# Nanobody mutants against secondary thiamine-phosphate synthase

Target, secondary thiamine-phosphate synthase from Gammaproteobacteria (possibly one domain of it): MHSASTVLSLQTRGGQLVEFTTELERWVAQQPITEGLCSVWLRHTSAGLIVCENADPDVQRDLRRYLWDLVPDGDTRFVHTAEGPDDMPAHVRSVLTGCQLSIPIIAGQLQLGTWQGVFVWEFRAQSHRRTLAVSLLGV

Starting nanobody (VHH), 117 residues: QVQLQESGGGLVQAGGSLRLSCKASGITISDYSMTWYRQAPGKERELVALIKDNGKTRTVDSVKGRFTISRDNVQNTVYLEMNNLKPEDTAVYYCNAFDSRRGAEYWGQGTQVTVSS

Computed backbone of the complex, before any changes:
Amino acid sequence: MHSASTVLSLQTRGGQLVEFTTELERWVAQQPITEGLCSVWLRHTSAGLIVCENADPDVQRDLRRYLWDLVPDGDTRFVHTAEGPDDMPAHVRSVLTGCQLSIPIIAGQLQLGTWQGVFVWEFRAQSHRRTLAVSLLGV
Amino acid sequence: QVQLQESGGGLVQAGGSLRLSCKASGITISDYSMTWYRQAPGKERELVALIKDNGKTRTVDSVKGRFTISRDNVQNTVYLEMNNLKPEDTAVYYCNAFDSRRGAEYWGQGTQVTVSS
Repeated sequence: MHSASTVLSLQTRGGQLVEFTTELERWVAQQPITEGLCSVWLRHTSAGLIVCENADPDVQRDLRRYLWDLVPDGDTRFVHTAEGPDDMPAHVRSVLTGCQLSIPIIAGQLQLGTWQGVFVWEFRAQSHRRTLAVSLLGV
Repeated sequence: QVQLQESGGGLVQAGGSLRLSCKASGITISDYSMTWYRQAPGKERELVALIKDNGKTRTVDSVKGRFTISRDNVQNTVYLEMNNLKPEDTAVYYCNAFDSRRGAEYWGQGTQVTVSS
């Protein structure tokens, strides 16, 4: 049984889906693990961690529009306003999308499908640096 | 400076064929998802076909079997082979380059395709 861990750091722009698939695949390929699990943890409460199509930009545009319509900035139902009108909506979006992925490794390869990428989704309006913890466990 | 230049459009009779080209400069197309979109007057832009950076393709149902996307990485050019053209295919066709890793997206100026009945 082998384990390996790393931390990834990504620069984001407001509302951006930032793909890190290639960086993750490269790191996994360096590890002596052929069968196992890759766990990814987003260490933030105002960004999301998703698997999404990475080819058609319309998919990402539609997702952005839909989620911000569902959870708009400045919603008057929120009482937490001290950090601006986009902070509490970003927390709600984070709860809805989650902060964890578990991706199988088979034959030394992450089992992402042809159209799947892994993304950090920036839910705040300003740019941020977002960090991910990554752990592998397997044989 | 990134530039996508479409060519190959024109007037064609229904049932005819055209081949569109999108010559890229300032990027390497094999690093991008390359897409052909079209927009008819008064309508929203729609995806027609794409080729992912890994070479996999997708074509929308309305043109499946009639249109084929391909690329030549040496010439840095993406193609759309259009066969059995119908009046409904009349639109401006745009080339798009998208890299979700960098958040980069580029558009060409478009080429007109007109299919007469």

The site combines a strand around target Glu19, a stretch from Glu53 to Arg61 that runs into a helix, and a loop bearing Thr114 and Trp115. The nanobody meets it mainly through CDR2 and CDR3, with help from CDR1 and the framework. Numbering is sequential along each chain and follows no antibody scheme.

All structures and outcomes here are predictions, and none comes from a binding measurement. Each mutant is built from and compared with the template, the best design so far. Mutations are always in the nanobody.

## 1. F98M + S100T + R102E

In CDR3, Phe98 rests against target Pro57 and Gln60, Ser100 hydrogen-bonds to target Glu19 and touches Phe119, and Arg102 grazes target Arg13 and Gln16.

The model rates the mutant far less likely to bind. It finds no reliable pose, so the loss cannot be traced to a particular contact.

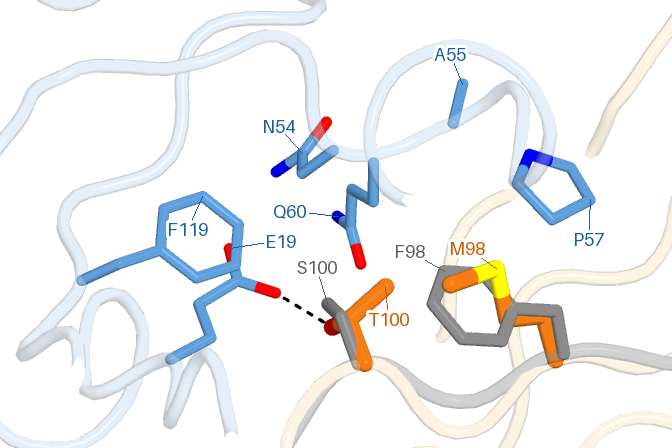
S100T and F98M near target Glu19, Pro57 and Gln60, with old side chains gray, new ones orange and target residues blue. Throughout, dashed lines are the polar contacts of just the one model drawn; the text counts only contacts that most of the models share.

## 2. K52Y + N54H + S100N + G103D

CDR2's Lys52 hydrogen-bonds to target Asn54 and the Thr114 backbone while lying against Ala55 and Trp115. Ser100 holds target Glu19. The nanobody's Asn54 and Gly103 make only glancing contact.

Predicted binding becomes much less likely, and the pose is uncertain. Disturbing two hydrogen-bonding positions at once may be responsible.

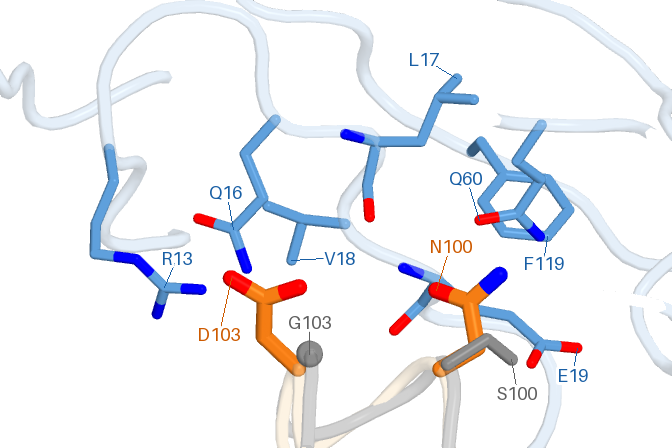
S100N and G103D laid onto the template's pose, near target Arg13, Gln16 and Glu19.

## 3. F98G + R102Q + E105L

Phe98 and Glu105 both touch target Pro57, and Glu105 forms a salt bridge with target Arg61. Arg102 sits at the edge.

This mutant is far less likely to bind, by the model, which cannot place it confidently. Glycine removes a packing side chain and leucine cannot pair with arginine; either could weaken the hold on the helix.

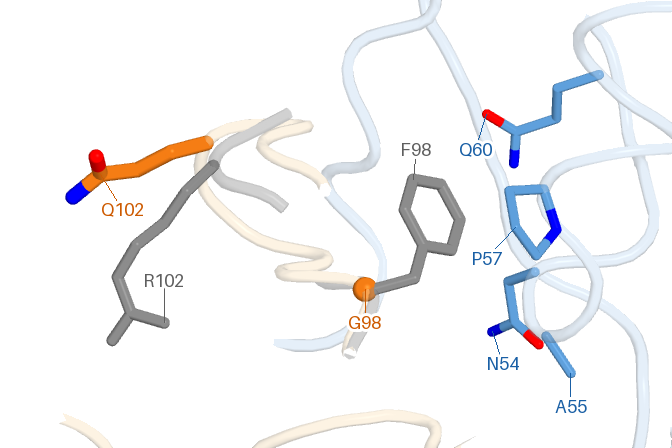
F98G and R102Q laid onto the template's pose, near target Pro57 and Gln60.

## 4. T57S + A104L

Thr57 in CDR2 brushes target Trp115, while Ala104 in CDR3 has no stable partner.

The predicted likelihood of binding is about unchanged, and the template stays. Ser57 still only brushes Trp115 and Leu104 finds no steady contact, so both positions seem peripheral here. Framework Arg45 loses its salt bridge to target Asp58 at no evident cost.

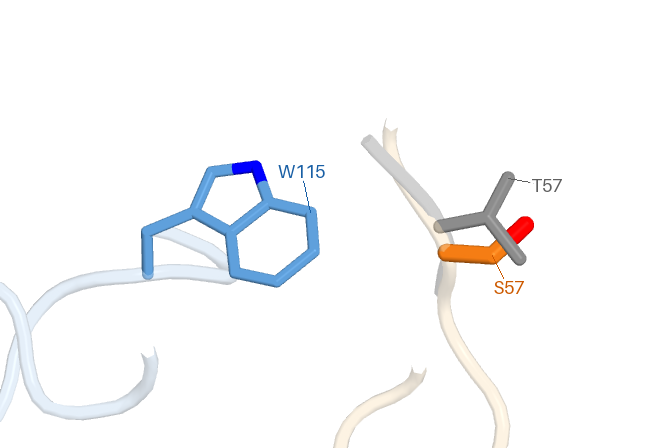
T57S beside target Trp115.

## 5. L50G + K52F + T57Q

In CDR2, Leu50 covers target Ala55, Asp56 and Trp115. Lys52 bonds to target Asn54 and Thr114, and Thr57 skims Trp115.

By the model, binding is far less likely, with no dependable pose. Glycine would leave a gap, and phenylalanine cannot donate lysine's hydrogen bonds.

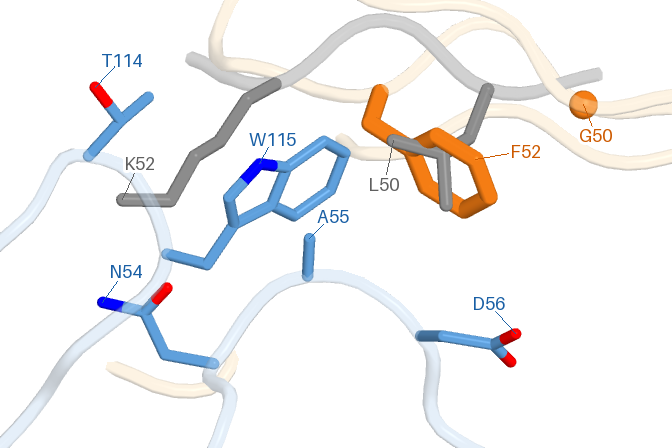
K52F and L50G near target Asn54, Ala55, Thr114 and Trp115.

## 6. S33H + T57S + R58S + G103A

CDR1's Ser33 hydrogen-bonds to the backbone of target Ala55. CDR2's Arg58 pairs with target Glu53 and lies against Trp115. Thr57 and Gly103 hardly reach the target.

The mutant comes out less likely to bind, and the model settles on no pose. T57S was tolerated in mutant 4, so the lost salt bridge or crowding by histidine are likelier causes.

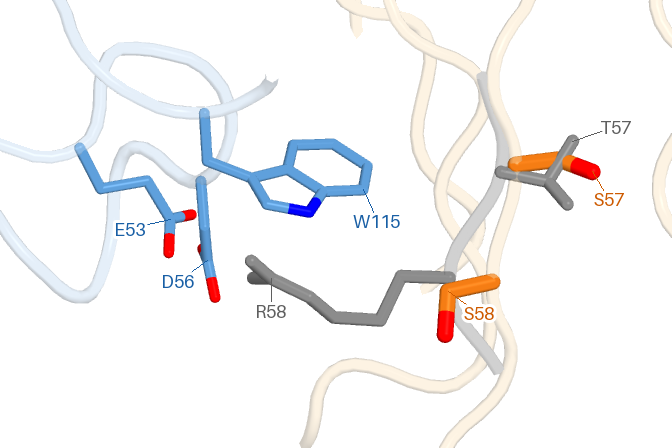
R58S and T57S laid onto the template's pose, near target Glu53 and Trp115.

## 7. Y32L + G103A + A104L

Tyr32 in CDR1 and Ala104 have no steady contacts. Gly103 lightly touches target Arg13 and Gln16.

The model finds this mutant more likely to bind, and it becomes the template. Ala103 packs against target Gln16, and its backbone hydrogen-bonds to Arg13. Leu104 grazes Arg13, while Leu32 makes no lasting contact. Ser33 loses its bond to target Ala55, and Ser100 leaves target Phe119. Alanine may stiffen CDR3 while adding contact, though its share of the gain is unknown.

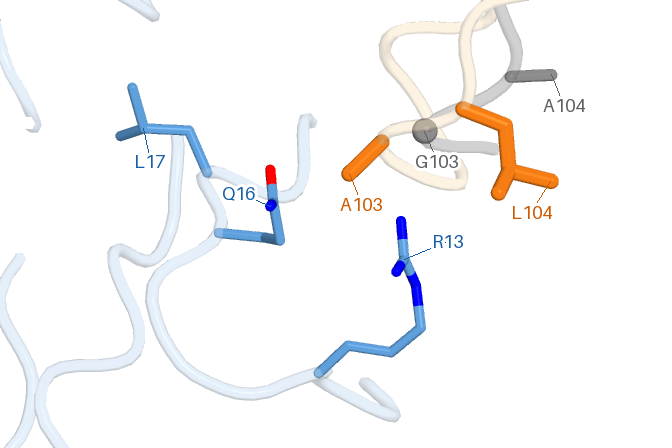
G103A and A104L near target Arg13 and Gln16.

## 8. K52Y + R102Q + E105I

Lys52 bonds to target Asn54 and Thr114, the Arg102 backbone now bonds to target Arg13, and Glu105 pairs with target Arg61.

The modelled chance of binding falls sharply, and no convincing pose emerges. Glutamine could keep a backbone bond, which points toward the bulky ring at 52 or the lost charge at 105.

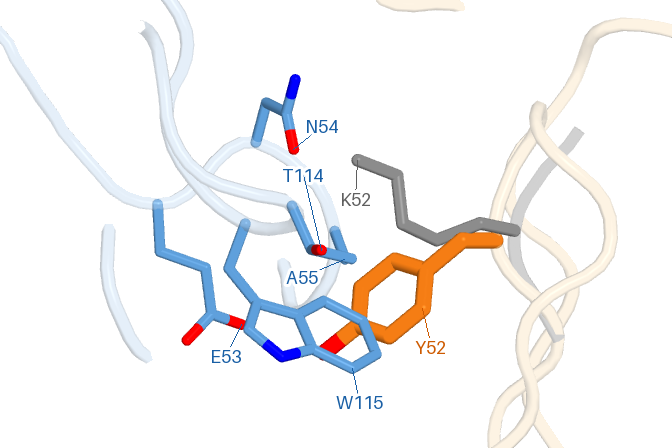
K52Y laid onto the template's pose, near target Asn54, Thr114 and Trp115.

## 9. K52E + K56Y + R58E

These CDR2 residues line the target's Thr114–Trp115 loop: Lys52 bonds to its backbone, Lys56 touches Thr114, and Arg58 rests on Trp115 while pairing with target Glu53.

The mutant is much less likely to bind in the model and lacks a reliable pose. Two new acids would sit near target Glu53 and Asp56, plausibly turning attraction into repulsion.

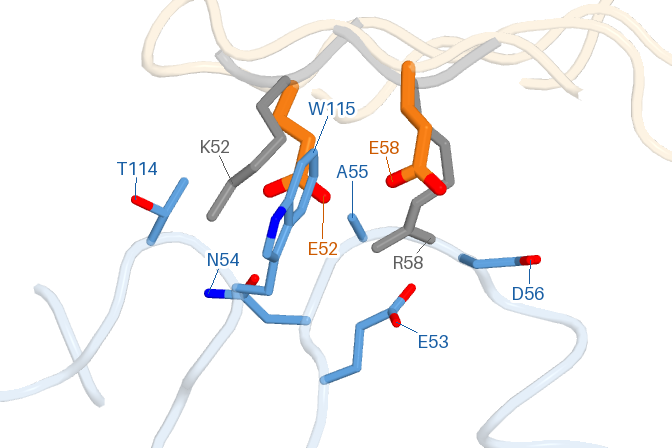
K52E and R58E laid onto the template's pose, near target Glu53, Asp56 and Trp115.

## 10. R58T + F98Y + R102M

Arg58 pairs with target Glu53, Phe98 contacts target Ala55, Pro57 and Gln60, and the Arg102 backbone bonds to target Arg13.

Binding is predicted to be far less likely, with the pose unresolved. Threonine cannot replace the salt bridge, and tyrosine's hydroxyl may fit poorly against the helix.

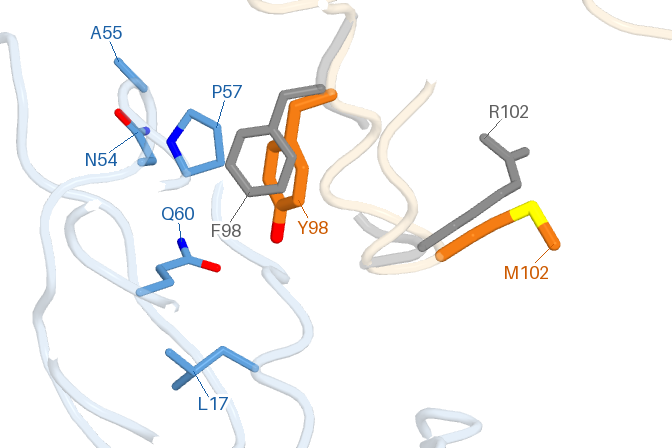
F98Y and R102M laid onto the template's pose, near target Ala55, Pro57 and Gln60.

## 11. S100T + R102E

Ser100 grips target Glu19 through a backbone-to-backbone hydrogen bond and a side-chain one. Arg102 bonds to target Arg13 through its backbone.

The pair makes binding more likely, by the model, and enters the template. Thr100 keeps the bonds to Glu19, while Glu102 only grazes Arg13. Ser33 regains its bond to target Ala55, and Ala103 loses its bond to Arg13. Arg45 loses its salt bridge to target Asp58 but also leaves the like-charged Arg61.

Threonine's preference for an extended backbone may help, as may an acid near target Arg13. Both mutations were in mutant 1, so their company evidently matters.

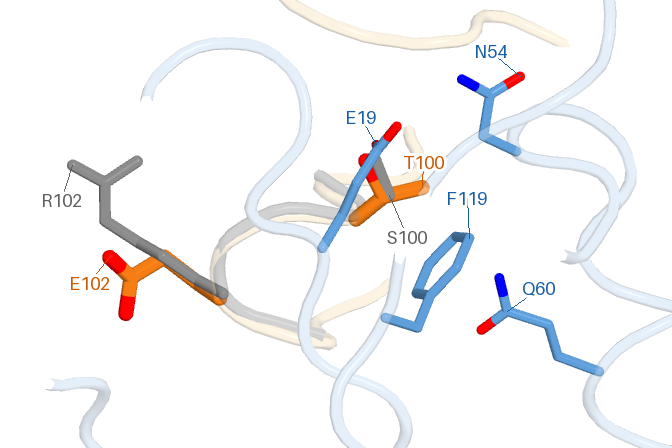
S100T and R102E, with target Glu19, Asn54, Gln60 and Phe119.

## 12. T35M + L50W + R58H

CDR1's Thr35 skims target Pro57. Leu50 covers target Ala55, Asp56 and Trp115, and Arg58 pairs with target Glu53.

The model judges binding far less likely and offers no trustworthy pose. Tryptophan may overfill leucine's space, and histidine is shorter than arginine and mostly uncharged.

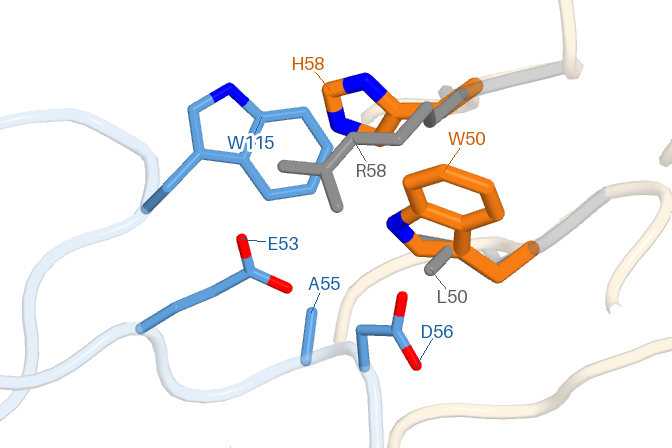
L50W and R58H laid onto the template's pose, near target Glu53, Asp56 and Trp115.

## 13. T57Y + F98M + A103P

Thr57 brushes target Trp115, Phe98 lies across target Ala55, Asp56, Pro57 and Gln60, and Ala103 meets target Gln16.

This combination is far less likely to bind, according to the model, and its placement is uncertain. Proline could distort CDR3, but the three effects cannot be separated.

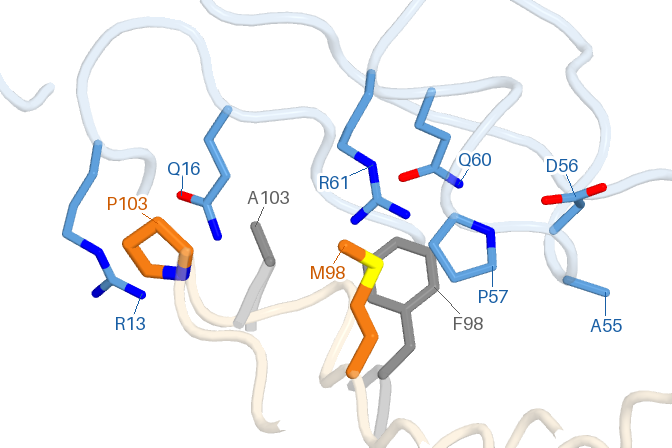
F98M and A103P near target Arg13, Gln16, Pro57 and Gln60.

## 14. L32Y + A103G + L104A

These mutations reverse mutant 7. Leu32 has no steady partner, Ala103 touches target Gln16, and Leu104 now packs against target Arg13.

The predicted likelihood of binding drops steeply. Gly103 only grazes Arg13 and Gln16, and neither Ala104 nor Tyr32 holds a contact. Thr100 shifts its packing from target Glu19 to Phe119, and Phe98 leaves target Asp56. The three template residues matter as a group, probably by seating CDR3.

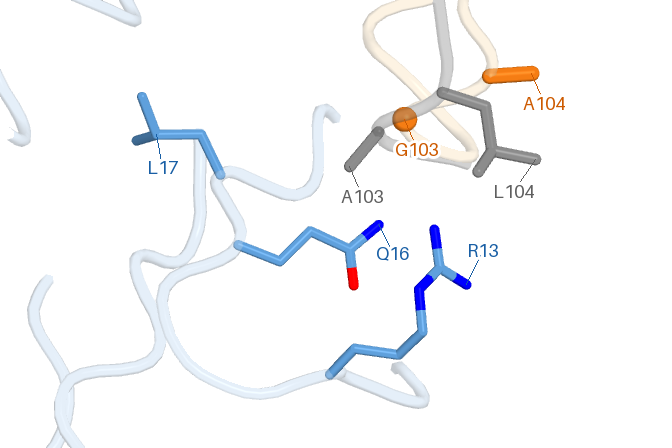
A103G and L104A near target Arg13 and Gln16.

## 15. S33N + N54T + K56N + T57S

Ser33 bonds to the backbone of target Ala55. In CDR2, Lys56 lies on target Thr114 and Trp115, which the nanobody's Asn54 and Thr57 respectively brush.

By the model, the mutant is more likely to bind, and all four mutations carry forward. Asn33 bonds to the backbone of target Asn54 instead. Asn56 and Ser57 keep their predecessors' contacts, Thr54 has no steady one, and Phe98 leaves target Asp56. Asparagine's longer reach at 33 may help, but the contacts do not clearly explain the gain.

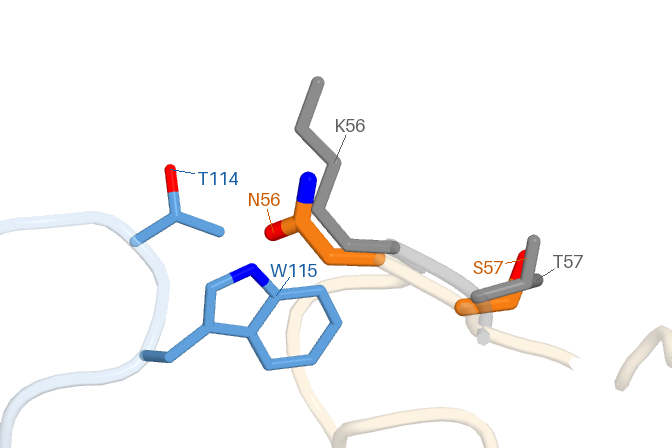
K56N and T57S beside target Thr114 and Trp115.

## 16. D53K + F98M + D99N

Asp53 in CDR2 and Asp99 in CDR3 have no stable partners. Phe98 touches target Pro57 and Gln60.

Predicted binding becomes more likely, making this the new template. Lys53 hydrogen-bonds to target Thr22, Met98 keeps only the Pro57 contact, and Asn99 remains unengaged. The new bond may help, as may removing two acids near an acidic surface. Methionine is evidently acceptable at 98 here, despite mutants 1 and 13.

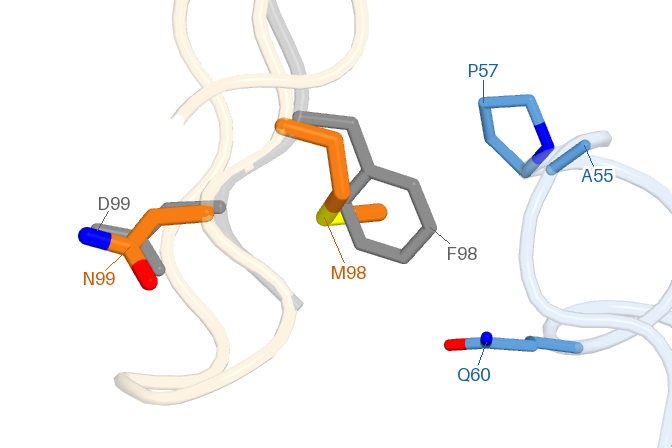
F98M and D99N near target Ala55, Pro57 and Gln60.

## 17. N33T + S57F

Asn33 bonds to the backbone of target Asn54, and Ser57 skims target Trp115.

The model considers this pair less likely to bind. Thr33 touches target Ala55 without a hydrogen bond, and Phe57 gains no real packing on Trp115. The lost bond is the likelier cause, though neither mutation is tested alone.

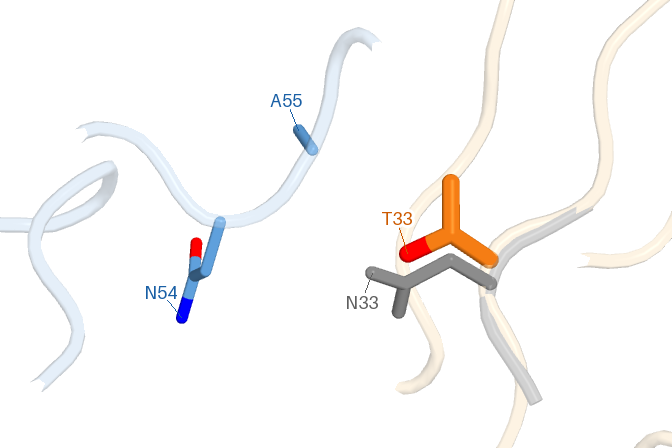
N33T beside target Asn54 and Ala55.

## 18. N33R + R58I + T100N + L104R

Asn33, Arg58, Thr100 and Leu104 contact target Asn54, Glu53, Glu19 and Arg13, respectively.

The mutant is far less likely to bind, by the model, and has no credible pose. Isoleucine forfeits a salt bridge, and Arg104 would bring a positive charge beside target Arg13; both may contribute.

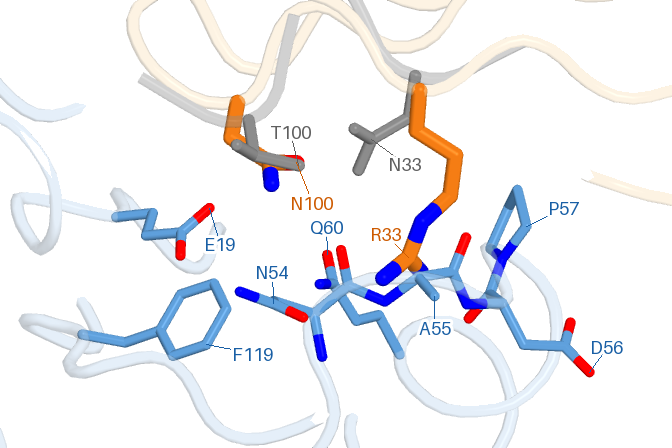
T100N and N33R laid onto the template's pose, near target Glu19, Asn54 and Ala55.

## The final design

Mutant 16 is the best overall: QVQLQESGGGLVQAGGSLRLSCKASGITISDLNMTWYRQAPGKERELVALIKKTGNSRTVDSVKGRFTISRDNVQNTVYLEMNNLKPEDTAVYYCNAMNTREALEYWGQGTQVTVSS

It carries Y32L + S33N + D53K + N54T + K56N + T57S + F98M + D99N + S100T + R102E + G103A + A104L. The model rates it far more likely to bind than the start and is confident of the interface.

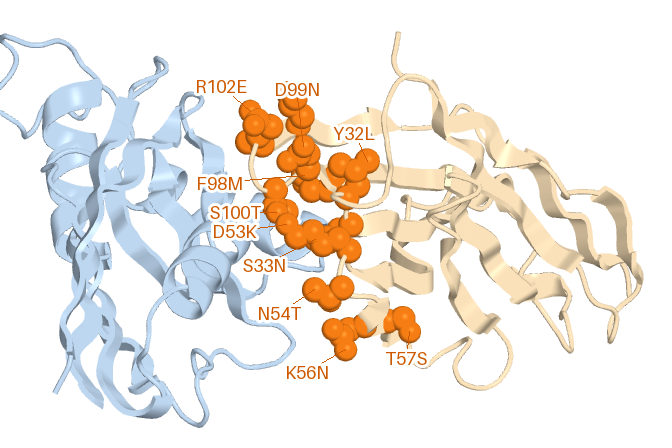
The final complex, with the target pale blue, the nanobody pale orange and side chains that differ from the start as orange spheres.

## What the target wants

The predictions favor a CDR2 core around target Trp115: a medium aliphatic Leu50, Lys52 bonding to target Asn54 and Thr114, and Arg58 pairing with target Glu53. Nearby, they favor a compact hydrogen-bonding residue at 33 and lysine at 53, within reach of target Thr22.

In CDR3, the favored pattern is methionine or phenylalanine at 98 against target Pro57, and threonine or serine at 100 bonding to target Glu19. Ala103 and Leu104 pack against target Gln16 and Arg13, with the Glu102 backbone also bonding to Arg13. Arg101 and Glu105 complement target Glu23 and Arg61. Framework Tyr37, never varied, hydrogen-bonds to target Asp58 and Arg61.

The predictions disfavor glycine or tryptophan at 50, aromatic or acidic residues at 52, asparagine at 100, and losing the charge at 58 or 105. Every mutation is tested alongside others, so these preferences are inferences that may depend on the surrounding sequence.